# Redesigning a minibinder for ribosomal protein bS20

The target is small ribosomal subunit protein bS20 from Spirochaetota.

Target sequence: MAIHKSVLKRERQTDVARLRNRIIKSKVHTAKLRLEQAIISKDKEDSYARLSTFMSEVDKSVKRGIFQRNKGARLKSRATKKVKIAFNEMLVK

Starting binder sequence: QNLENANLAIDLNGDGSPEDAENPLVRAQIARIEALVEALGIDEDAEARLDYINAEIDFVEDDDSEEGRIYRRALRIMRRQVEAELRAQQ

All structures and binding effects described here come from computational prediction, not from experiment.

## R32→L + F59→W

This pair is predicted to be beneficial and becomes the template. In binder helix 4, R32 forms a salt bridge with target E36 but lies near the like-charged target K32. Leucine gives up both interactions, keeps the packing against target L33 and adds I40. In helix 5, W59 retains the contacts with target K32, K71 and L75, trading V28 for H29. Relief of charge repulsion may contribute, but neither replacement is tested alone here.

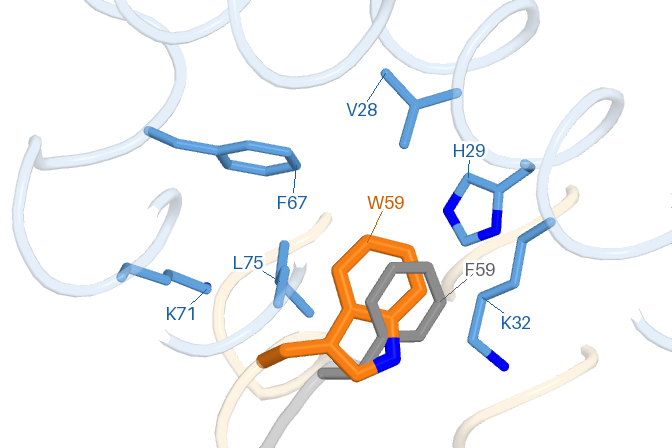
F59→W among target V28, H29, K32, F67, K71 and L75, with the old side chain gray, the new one orange and target residues blue. Only one of the repeated predictions is pictured each time, with dashes for its possible hydrogen bonds; the discussion ignores those that don't recur across predictions.

## D63→E + E67→T

The variant is expected to hurt binding, so the template stands. Lengthening loop residue D63 exchanges its hydrogen bond to target H29 for packing against K25. In helix 6, the shorter T67 still touches target H29 but no longer hydrogen-bonds to S26. Binder D64 also loses its salt bridge to target K25. Together, these lost polar contacts plausibly account for the decline.

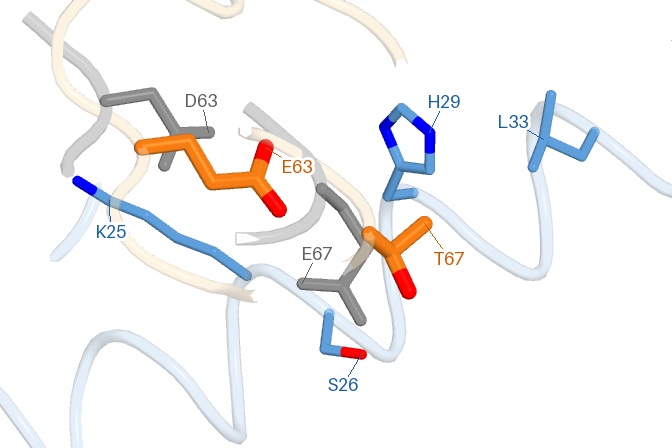
D63→E and E67→T near target K25, S26, H29 and L33.

## A39→S + E56→Y

The combination is computed to be strongly unfavorable and is discarded. The binder can no longer be placed on the target with confidence. In the template, binder A39 only grazes target I39 and A86, whereas E56 in helix 5 forms salt bridges with target K32, R78 and K82. Removing that charge is the likelier cause, although this pair cannot establish it.

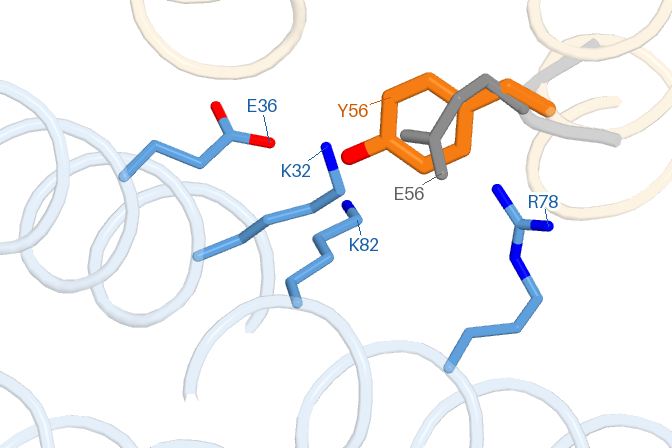
E56→Y, laid onto the template's pose, with target K32, E36, R78 and K82.

## A55→G

Glycine here is predicted to be neutral, and the template keeps alanine. Both residues merely brush target R78 from helix 5, suggesting that the methyl group adds little to this interface.

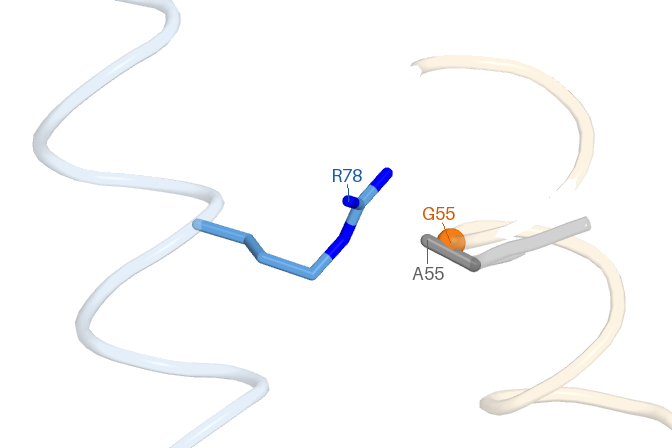
A55→G beside target R78.

## L36→E + G68→D

These replacements are predicted to be severely deleterious and are dropped. No reliable binding arrangement emerges. Binder L36 normally rests against target E36, I39 and I40, so glutamate would put a charge against two hydrophobic side chains and beside another acid. Binder G68 has only marginal contact with target H29, but aspartate there may share the blame.

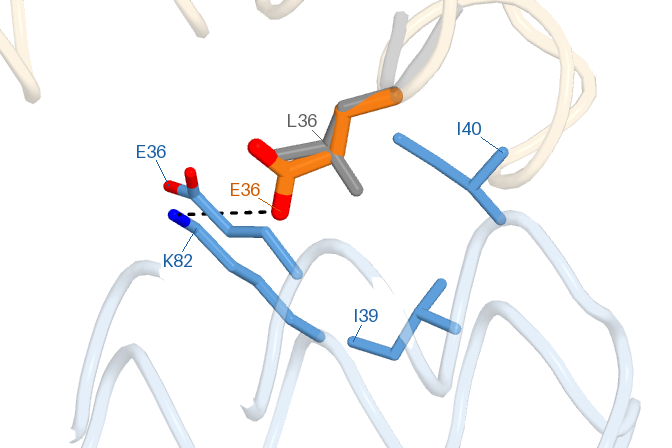
L36→E with target E36, I39, I40 and K82.

## Y52→M

Methionine is expected to hurt greatly, so tyrosine stays. In the template, Y52 in helix 5 both packs against target K82 and hydrogen-bonds to it. The variant has no dependable docked structure. Methionine offers neither a rigid ring nor a hydroxyl, and either could matter beside a lysine's long chain and charged tip.

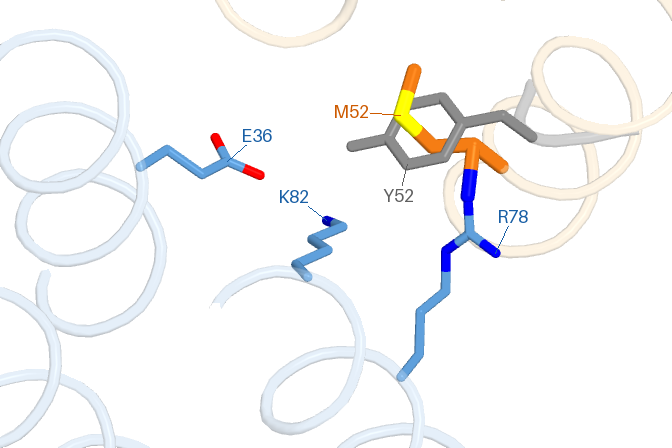
Y52→M near target E36, R78 and K82.

## L3→I + S65→L

This variant is computed to be favorable and takes over as the template. Binder position 3, in helix 1, makes no persistent target contact with either side chain. Loop residue S65 only skims target K25 and H29, while L65 packs against R22, K25 and S26. Arginine and lysine have long nonpolar stems that a leucine can cover. That added packing is the probable source of the gain, which comes despite the loss of the salt bridge from binder D64 to target K25.

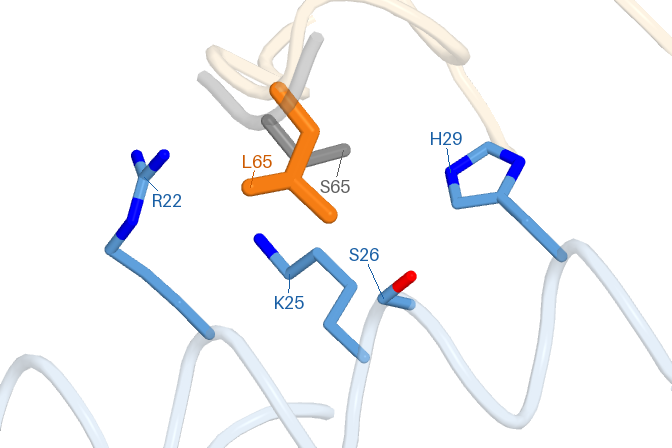
S65→L with target R22, K25, S26 and H29.

## E56→Y

On its own, this replacement is predicted to be highly deleterious, and it is rejected. Again the model finds no convincing complex, so the tyrosine is enough to disrupt docking without A39→S. Although binder E56 sits near the like-charged target E36, its salt bridges to K32, R78 and K82 apparently outweigh that repulsion. A bulky, uncharged ring cannot replace them.

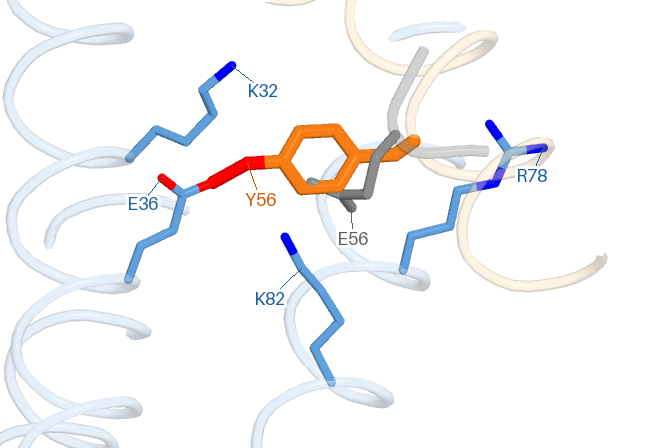
E56→Y among target K32, E36, R78 and K82.

## D64→R + E67→L

The pair is computed to be unfavorable and is not kept. Loop residue D64 lightly touches target K25, whereas arginine makes no lasting contact, perhaps because this surface is already positive. L67 preserves the packing against target H29 but cannot hydrogen-bond to S26 as E67 does. Either change could be responsible.

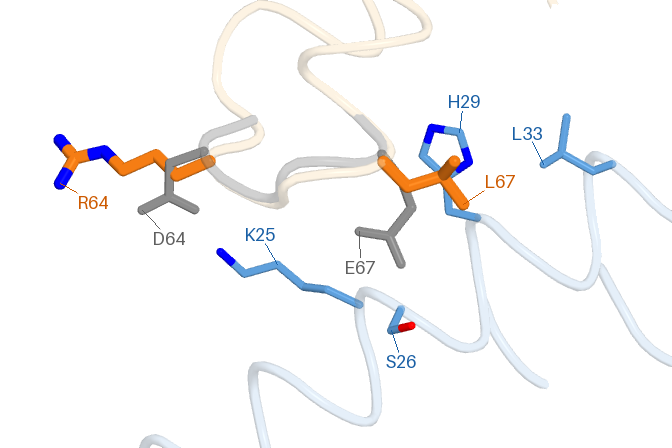
D64→R and E67→L near target K25, S26, H29 and L33.

## W59→F

Restoring phenylalanine is expected to help, and this variant becomes the template. F59 keeps tryptophan's packing against target H29, K32, F67 and L75 and its backbone hydrogen bond to K71, while adding V28. Neighboring binder D58 gains a backbone hydrogen bond to target K71 and a salt bridge to R78, although binder Y52 loses its hydrogen bond to target K82. The smaller ring seems to seat helix 5 better. This also hints that R32→L drove the first variant's gain, though the background has since changed.

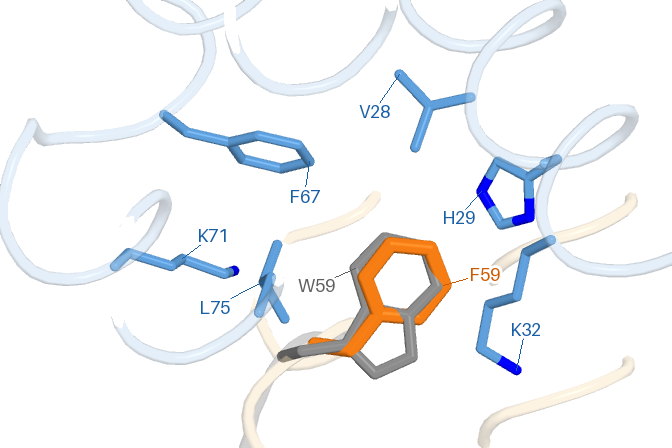
W59→F among target V28, H29, K32, F67, K71 and L75.

## D15→P

No appreciable change in binding is predicted, and the template is retained. Binder position 15 lies in a loop that makes no sustained target contact with either residue, which may explain why proline is tolerated.

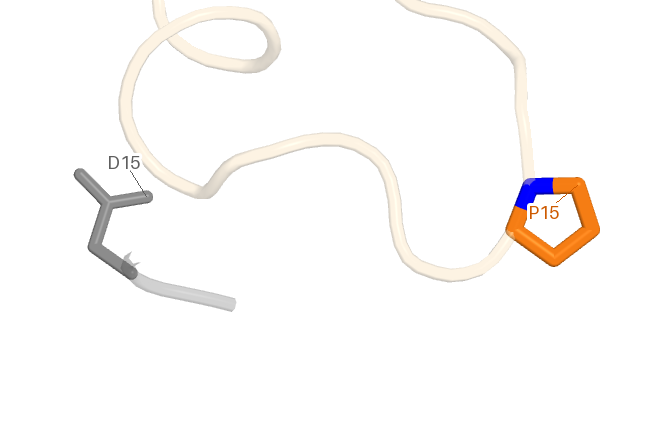
D15→P, with the old binder laid onto the new pose and no target residue close enough to draw.

## L40→V + A55→G

Together these are predicted to be neutral and are not adopted. In binder helix 4, L40 packs against target K82 and A86, while valine contacts K82 and I85. Glycine at 55 loosens the contact with target R78, and binder E56 loses its salt bridge to K82. New packing from binder A39 onto target I39 and I40 may offset these losses.

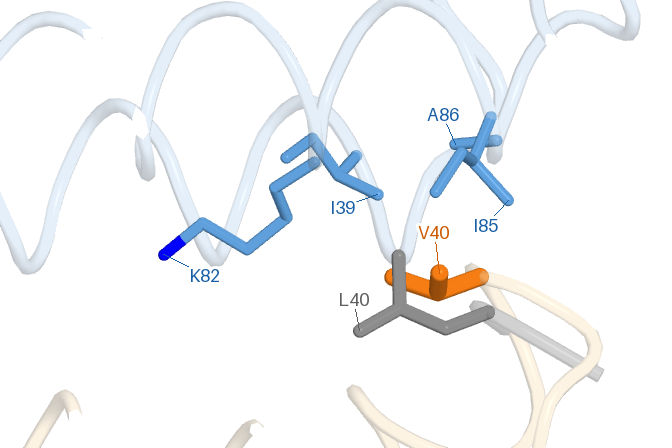
L40→V with target I39, K82, I85 and A86.

## A55→V

Valine is expected to hurt, so alanine remains. Both pack against target R78, and the contacts do not explain the decline. One possibility is that a side chain branched so close to the backbone sits poorly in helix 5.

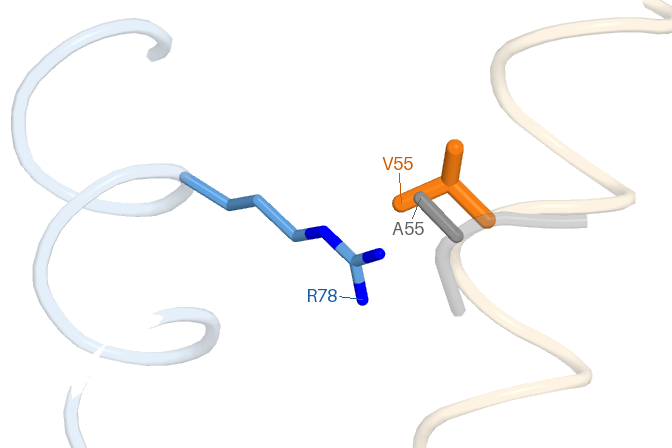
A55→V beside target R78.

## A31→E + L40→V

This variant is predicted to be deleterious and is set aside. Binder position 31, in helix 4, has no stable target contact before or after. V40 now packs only against target I85, giving up leucine's K82 and A86, and the salt bridge from binder E56 to target K82 disappears again. Poorer coverage of K82 could be the cause, but valine is tolerated alongside A55→G, so an indirect effect of E31 is also possible.

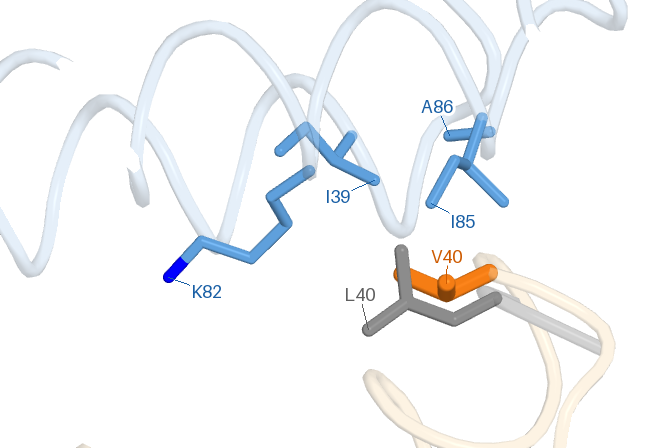
L40→V near target I39, K82, I85 and A86.

## A55→G + I57→L

The computed effect is negligible, leaving the template unchanged. G55 again retains only a faint contact with target R78, while binder D58 picks up packing against that arginine. Binder position 57, also in helix 5, does not consistently touch the target with either side chain.

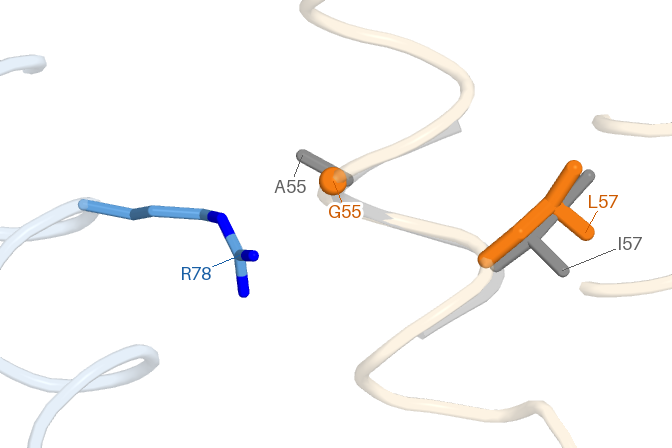
A55→G and I57→L near target R78.

## L36→Y + D58→Y

The two tyrosines are computed to be very unfavorable and are not carried forward. Binder Y36 keeps leucine's contacts with target E36, I39 and I40 and also reaches K82. Y58 holds the backbone hydrogen bond to target K71 and packs against K71 and R74, but forfeits aspartate's salt bridges to R74 and R78. Binder L40, F59 and D63 also lose packing. Lost charge pairing and extra bulk may both contribute.

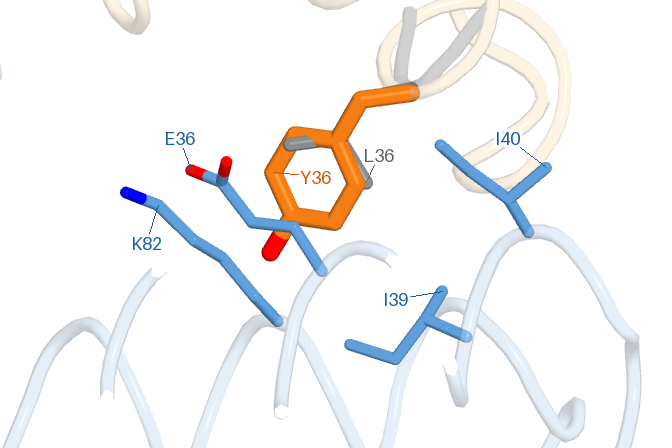
L36→Y with target E36, I39, I40 and K82.

## E67→Q

Glutamine is predicted to be neutral, and the template keeps glutamate. Both pack against target H29 from helix 6, so the negative charge appears dispensable here. The variants carrying threonine or leucine may reflect a preference for a long polar side chain, but each includes a second replacement.

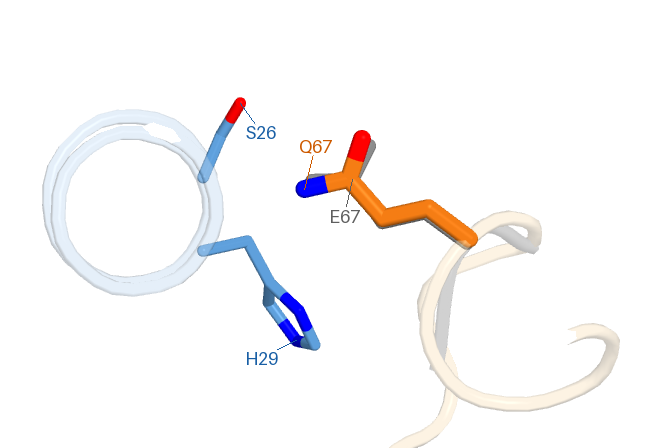
E67→Q near target S26 and H29.

## The resulting design

The best design is the template obtained with W59→F. It differs from the start by L3→I + R32→L + S65→L, is predicted to bind far better, and has a confidently modelled interface.

Final binder sequence: QNIENANLAIDLNGDGSPEDAENPLVRAQIALIEALVEALGIDEDAEARLDYINAEIDFVEDDDLEEGRIYRRALRIMRRQVEAELRAQQ

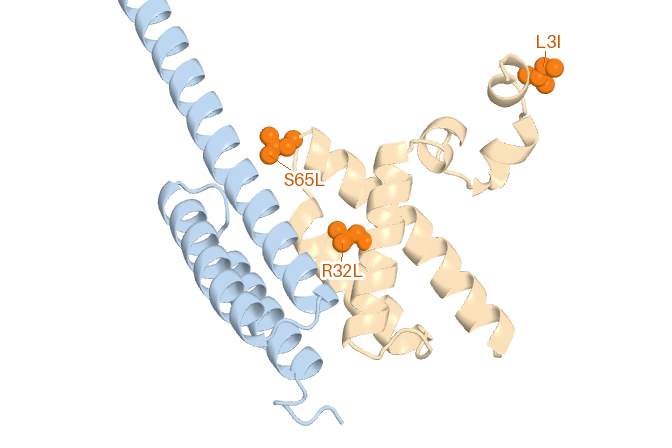
The whole final complex, with the target pale blue, the binder pale orange and side chains that differ from the start as orange spheres.

## What bS20 wants from a binder

The predictions favor acids facing the target's basic residues, flanked by well-fitted nonpolar contacts. In binder helix 5, E56 pairs with target K32 and K82, and D58 with R74 and R78. Binder Y52 lies against target K82, and F59 suits the site around target V28, H29, F67 and L75 better than tryptophan. Position 55 does best with alanine or glycine.

In helix 4, the favored designs use L36 to cover target I39 and I40, and L40 to cover K82 and A86. They also carry leucine rather than arginine at binder position 32. Further along, binder L65 covers target R22, K25 and S26, D63 hydrogen-bonds to target H29, and position 67 accepts glutamate or glutamine.

The clearest replacements to avoid are E56→Y and Y52→M, followed by A55→V. On the weaker evidence of paired replacements, the predictions also argue against charge or extra bulk at binder position 36, removing the acid at 58, and placing a positive charge at 64.